The target is an SH3 domain-containing protein from Betaproteobacteria, possibly just one domain of it.

Target sequence: MKAIVTQAWQATYADPIELNMGDELTLGRRDSEYPGWVWAACVRTGKSGWVPETLVQMKDELPVARRAYSGRELNVQPGDVITVIDTLFGWHWAQLKSGVVGWLPANHVAAWPAMRMRAERRSDAEDDEALAGQLQRLTRFASSGQANRGNELRA

Starting binder sequence: SELNKNFIKNVASTVIEDFQAWIRRMRRRRRRRAIASMSSEQLLALLLDFTKDNLEELYKFLEAVTKGESGVSFDEFAEMLLEEVEKQFKELQ

The predicted pose of the binder on its target:
């Protein structure tokens, strides 16, 4: 699902927690602003960060990471377009166009609309004929050698 | 102004991505022969028409991103976006 950023976000932590499956954790307080997030320290690396409570598995009375996890947050500005991969406890796990992946608050984005041609509203048979006719008209316009200037578009 | 320019550039890029996905879908299902043989000039004309069909929703996003303070009318937005879409499409060719 694509979304567009409506409010900026800056990553809170320069060195985010990174976990492998089975990593032992030391748990701290729960986040009062975003229920479902708990403070954790990775015993292996000494790094700390917020993790979703659903990541934590108790194994022989020891809290461990149920799966691999990154606490990385994205830096975004209004107008950035992102791909939402998952949503958890008020946060999106999302990818930037650069390929960087991380968390941002879900309420800092708006859903990107499904793009379509208006001709697609008809039945399949009618859409096929209407689309073919539209493509043929556009072909003639493009073949005029003037189509790239878009004179009709500058009304 | 910098926010408007960033918005226009990112939106143009995303519209082109959506158009390319739409073209791939149409080539598989309904218009394989006709669409598979289109020239770059024909694809550009179709892309501009695709963009026009979505201008109203895209303008609402500009208003949301700028909190209604863009300083750009709908007609100015349409001109700016269509020019940027054409520019970016030609760079891909």
């Amino acid at each position: 699902m694509k979304a567009i950023v409506t409010q900026a976000w800056q990553a809170t932590y320069a060195d985010p927690i990174e976990l492998n499956m089975g990593d032992e954790l030391t748990l701290g307080r729960r986040d009062s602003e975003y229920p479902g997030w708990v403070w954790a320290a990775c015993v292996r690396t000494g790094k700390s960060g917020w993790v979703p409570e659903t990541l934590v598995q108790m194994k022989d009375e020891l809290p461990v990471a149920r799966r691999a996890y990154s606490g990385r947050e994205l830096n975004v500005q209004p107008g950035d377009v992102i791909t939402v991969i998952d949503t958890l406890f008020g946060w999106h796990w999302a990818q930037l166009k650069s390929g960087v992946v991380g968390w941002l608050p879900a309420n800092h984005v708006a859903a990107w609309p499904a793009m379509r041609m208006r001709a697609e509203r008809r039945s399949d048979a009618e859409d096929d004929e209407a689309l073919a006719g539209q493509l043929q008209r556009l072909t003639r316009f493009a073949s005029s050698g003037q189509a790239n200037r878009g004179n009709e578009l500058r009304a | 102004s910098e926010l408007n320019k960033n918005f226009i550039k990112n939106v143009a890029s995303t519209v082109i991505e959506d158009f390319q996905a739409w073209i791939r879908r149409m080539r598989r299902r309904r218009r394989r022969r006709a669409i598979a043989s289109m020239s770059s000039e024909q694809l550009l004309a179709l892309l501009l028409d695709f963009t026009k069909d979505n201008l109203e929703e895209l303008y609402k996003f500009l208003e949301a991103v700028t909190k209604g303070e863009s300083g750009v009318s709908f007609d100015e937005f349409a001109e700016m976006l269509l020019e940027e879409v054409e520019k970016q499409f030609k760079e891909l060719q």

All structures and binding outcomes here come from computational prediction, not from measurement.

## Trial 1: A64L

The replacement A64L, in the binder's third helix, gave a better predicted binder. Alanine had made no lasting contact, whereas leucine reached T6 in a target loop. The longer side chain probably extended the nonpolar edge of the interface. This became the working design.

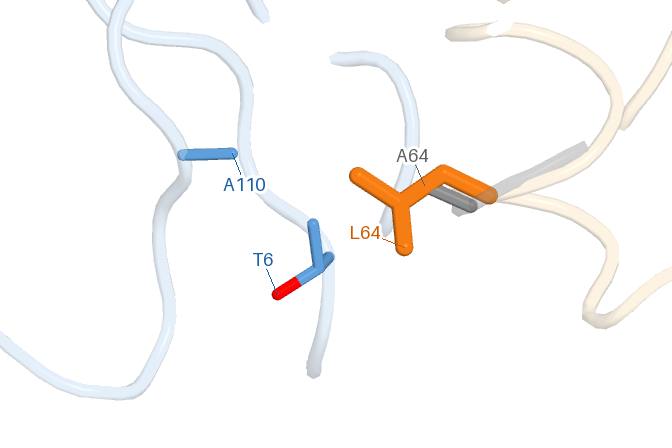
A64L beside target T6 and A110, with the old side chain gray, the new one orange and target residues blue. Here and below, any dashes link polar atoms that lie close in one sampled model; the description keeps to bonds found in a majority of the models.

## Trial 2: R31I

R31I, in the binder's second helix, left predicted affinity about the same. Arginine had formed a salt bridge with target D128, while isoleucine lay against L131, A132 and L135 on the target helix. Binder R28 picked up a bridge to D128, which may have offset the loss. The working design kept R31.

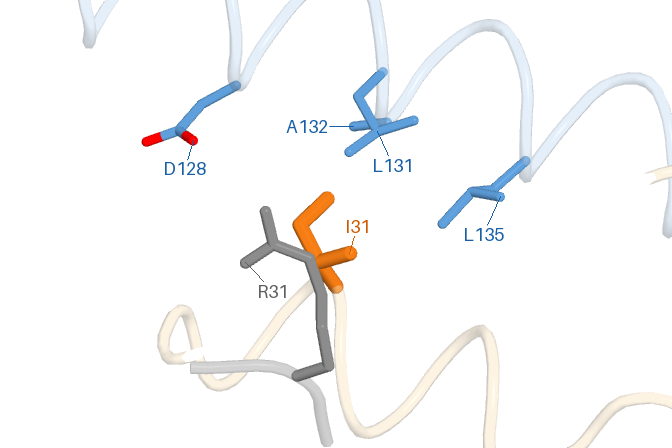
R31I with target D128, L131, A132 and L135, the old binder superimposed on the new pose.

## Trial 3: F7H

With F7H in the binder's first helix, the modelled interaction got much weaker. Phenylalanine had rested against I4 on a target strand, but histidine only grazed P78 and G79. The binder moved, and its N6 and N10 lost hydrogen bonds to target D80. A smaller, polar ring seemed a poor partner for the nonpolar I4, and F7 stayed.

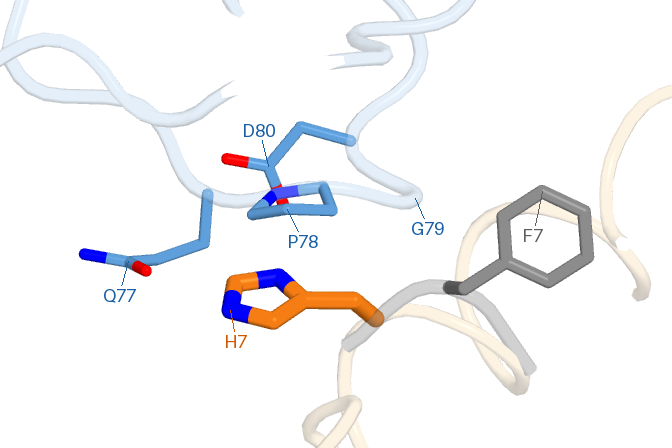
F7H with target Q77, P78, G79 and D80, the old binder overlaid on the new pose.

## Trial 4: T14I

T14I, also in the first helix, was expected to reduce affinity. Isoleucine preserved threonine's contacts with target K2, V81 and W112, but had no hydroxyl to hydrogen-bond with K97. The bonds from binder N6 and N10 to target D80 also disappeared. The site appeared to reward a side chain offering both packing and a polar group, and the replacement was dropped.

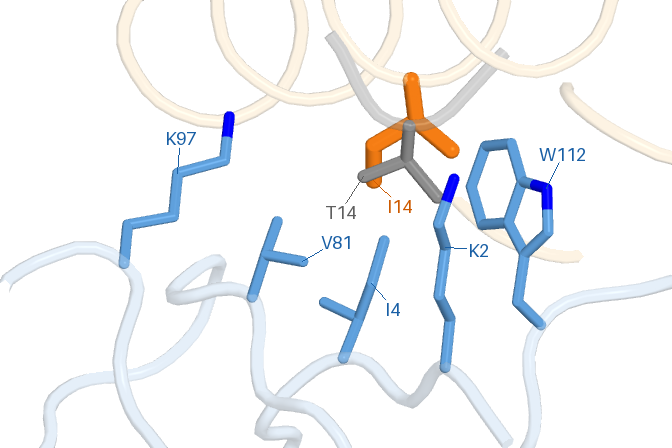
T14I among target K2, I4, V81, K97 and W112.

## Trial 5: V11L, L44M, E57G

Together, V11L, L44M and E57G made a far poorer predicted binder. In the first helix, L11 touched target W112 as valine had. In the third, position 44 remained uninvolved, and G57 gave up glutamate's contact with target P113. The binder also shifted, and its L3 left target P78. Glycine may have destabilized the helix, or leucine may have fitted badly, but the effects could not be separated. None was kept.

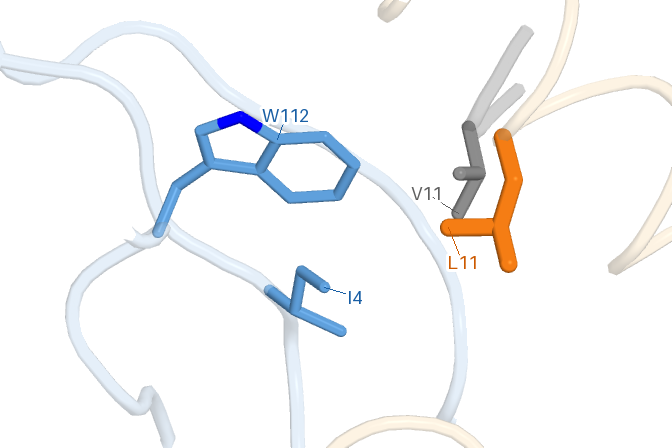
V11L next to target I4 and W112.

## Trial 6: F61Q

The modelled interaction grew stronger with F61Q in the binder's third helix. Phenylalanine had contacted target I4, W112 and P113, while glutamine retained only P113. That loss of packing did not explain the gain, though the bulky ring may have been an awkward fit. Q61 entered the working design.

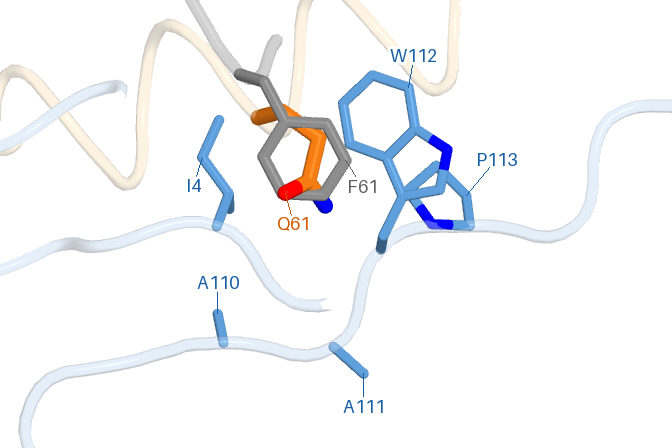
F61Q with target I4, A110, A111, W112 and P113.

## Trial 7: N6H, S37G, Q61L

Combining N6H, S37G and Q61L was expected to enhance affinity. N6 had by then no persistent contact, whereas H6 lay against target G79 and hydrogen-bonded to D80. L61 kept target P113 and regained I4 and W112, a nonpolar patch suited to leucine. Position 37, in the second helix, engaged the target neither before nor after.

The binder repositioned, losing links that included the salt bridge from its D53 to target R118. H6 and L61 were both plausible contributors, but neither was tested alone. All three replacements were carried forward.

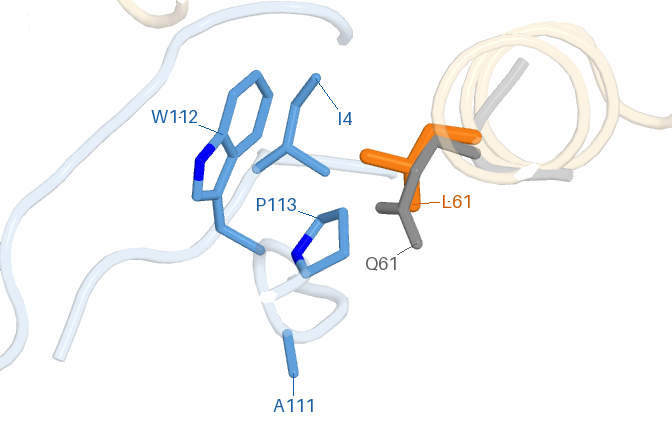
Q61L with target I4, A111, W112 and P113.

## Trial 8: R28Q

R28Q, in the loop after the binder's first helix, made little difference to predicted binding. Glutamine lost arginine's packing and salt bridge with target D128, while a change in pose restored the bridge between binder D53 and target R118. Either the R28 bridge mattered little or its loss was compensated. The working design was unchanged.

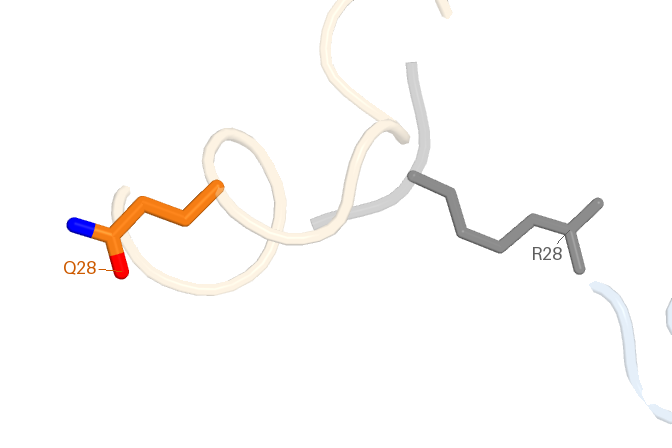
R28Q, with the old binder laid over the new pose and no target residue near enough to be drawn.

## Trial 9: V15Y, R31F, F50D

The set V15Y, R31F and F50D weakened the modelled interaction. In the first helix, Y15 only brushed target W112, against which valine had packed. F31 traded the salt bridge with target D128 for packing along the same helix. In the third helix, D50 abandoned phenylalanine's contacts with target M115, R116 and M117 for a salt bridge to R118 and a hydrogen bond to Q134.

The new polar links may not have repaid the lost nonpolar contact, although no single replacement could be blamed. The set was discarded.

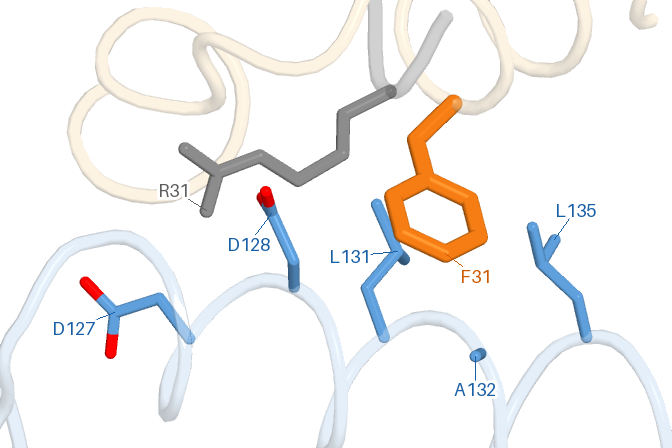
R31F alongside target D127, D128, L131, A132 and L135.

## Trial 10: F50L

On its own, F50L produced a poorer predicted binder. Phenylalanine had spanned target M115 through M117, but leucine reached only M117. As the binder moved, its D53 lost contact with target M117 and the backbone of R118. The broad aromatic ring probably seated this loop better, and F50 was retained.

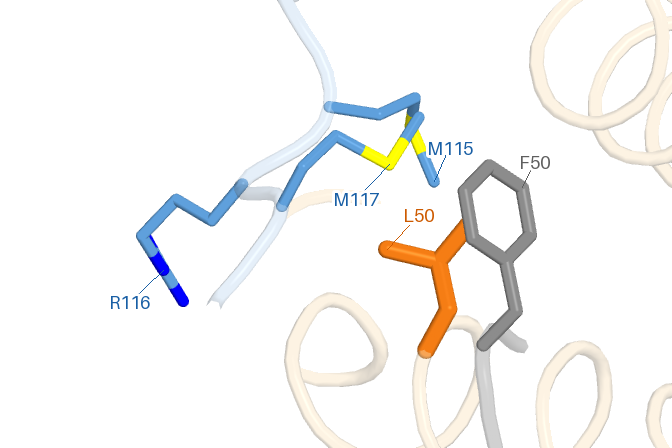
F50L against target M115, R116 and M117.

## Trial 11: F7M

Predicted affinity held roughly steady with F7M. Methionine maintained phenylalanine's contact with target I4, despite some movement of the binder. Set beside the histidine result, this suggested that position 7 needed nonpolar bulk rather than a ring. The working design kept F7.

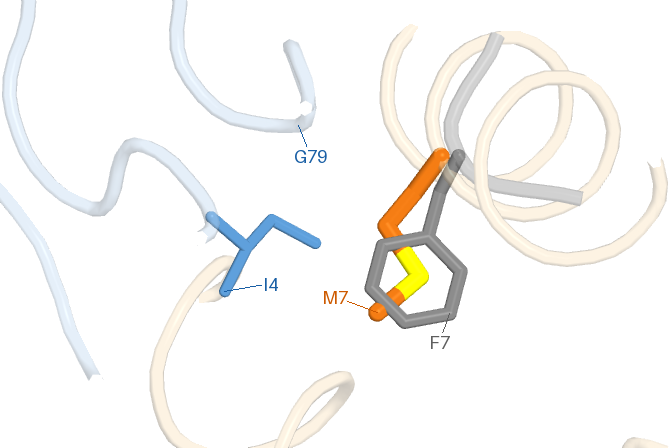
F7M near target I4 and G79.

## Trial 12: N10F, F50L, L61I

N10F, F50L and L61I together were expected to reduce affinity sharply. In the first helix, F10 exchanged asparagine's hydrogen bond to the target G79 backbone for contact with V81. I61 kept target I4 and P113 but lost W112.

In this altered pose, L50 touched the same target residues as phenylalanine, so the shorter reach seen earlier was not inevitable. F50L had been unfavorable alone and may have contributed again, but the shares of the other replacements were unresolved. All were set aside.

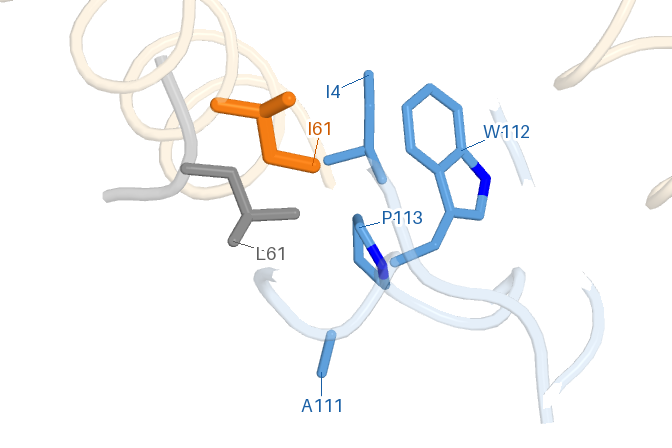
L61I with target I4, A111, W112 and P113.

## Trial 13: R25E

R25E, late in the binder's first helix, was about neutral for predicted binding. Arginine had only skimmed target M115, and glutamate made no lasting contact. The position was probably too peripheral for a charge reversal to matter, and R25 remained.

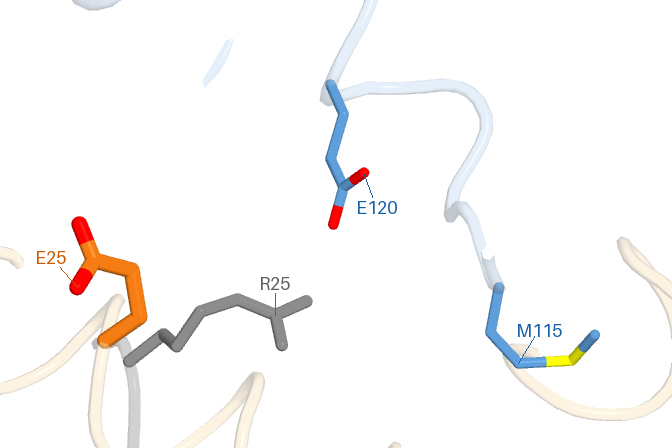
R25E near target M115 and E120.

## Trial 14: R28K, D53S, E57R

With R28K, D53S and E57R, the modelled interaction was essentially unchanged. K28 touched target D124 and D128 without arginine's salt bridge. S53 preserved aspartate's contacts with target M117 and R118, including the backbone hydrogen bond. R57 kept target P113 and added R116, at the price of bringing positive charges close together. Gains and losses may have cancelled, and the replacements were not adopted.

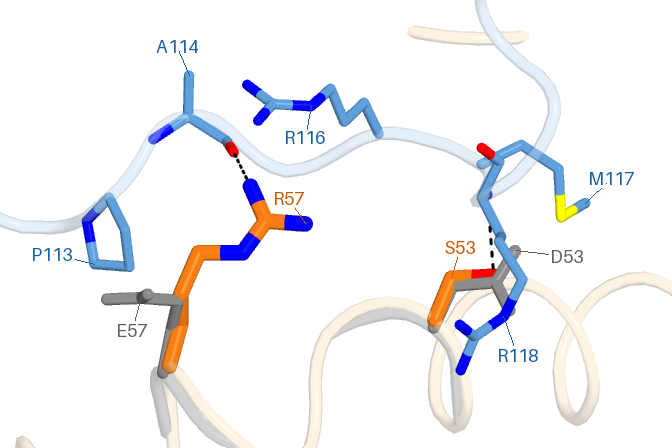
D53S and E57R along target P113, A114, R116, M117 and R118.

## Trial 15: V11Y

V11Y yielded a poorer predicted binder. Tyrosine kept valine's contact with target W112 and added I4, but the binder moved. Its L3, V15 and L61 lost their respective contacts with target P78, W112 and P113. The larger side chain may have displaced its neighbors, and V11 stayed.

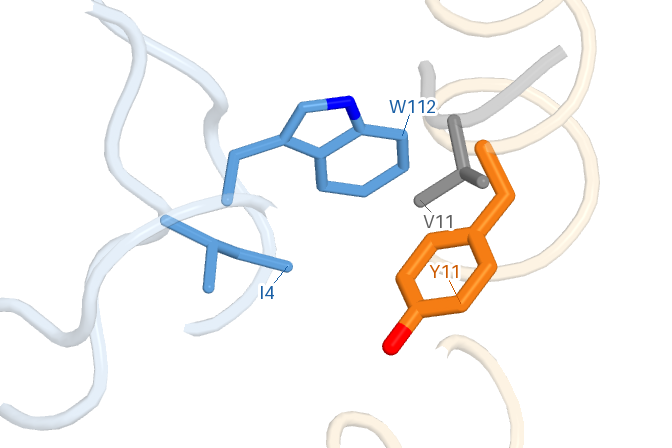
V11Y beside target I4 and W112.

## The resulting design

The best design overall came from trial 7 and differed from the start by N6H, S37G, F61L and A64L. It was a far better predicted binder than the starting design, with a confidently modelled interface.

Final binder sequence: SELNKHFIKNVASTVIEDFQAWIRRMRRRRRRRAIAGMSSEQLLALLLDFTKDNLEELYKLLELVTKGESGVSFDEFAEMLLEEVEKQFKELQ

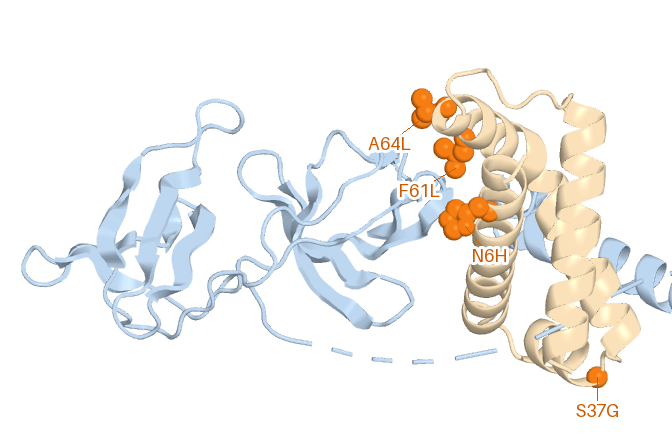
The final complex, with the target pale blue, the binder pale orange and side chains that differ from the start as orange spheres.

## What the target favored

The predictions favored nonpolar coverage of target I4, W112 and P113, extending to T6. On the binder, this meant phenylalanine or methionine at 7, a compact valine at 11 and leucine at 64. At 61, glutamine outperformed phenylalanine, and leucine belonged to the best combination. Phenylalanine at 50 was preferred against target M115 through M117.

Polar partners bordered this surface. Binder T14 hydrogen-bonded to target K97, and H6 and N10 engaged D80 and the G79 backbone. Binder E17 and D18 paired with target K2, while I35, M38 and L46 covered L135 on the target helix, though these positions were never varied. Individual replacements at binder 25, 28 and 31 changed predicted binding little.

The predictions argued against histidine at 7, tyrosine at 11, isoleucine at 14 and leucine at 50. Glycine at 57, phenylalanine at 10, tyrosine at 15, aspartate at 50 and isoleucine at 61 appeared only in unfavorable combinations, so they warranted caution without being individually ruled out.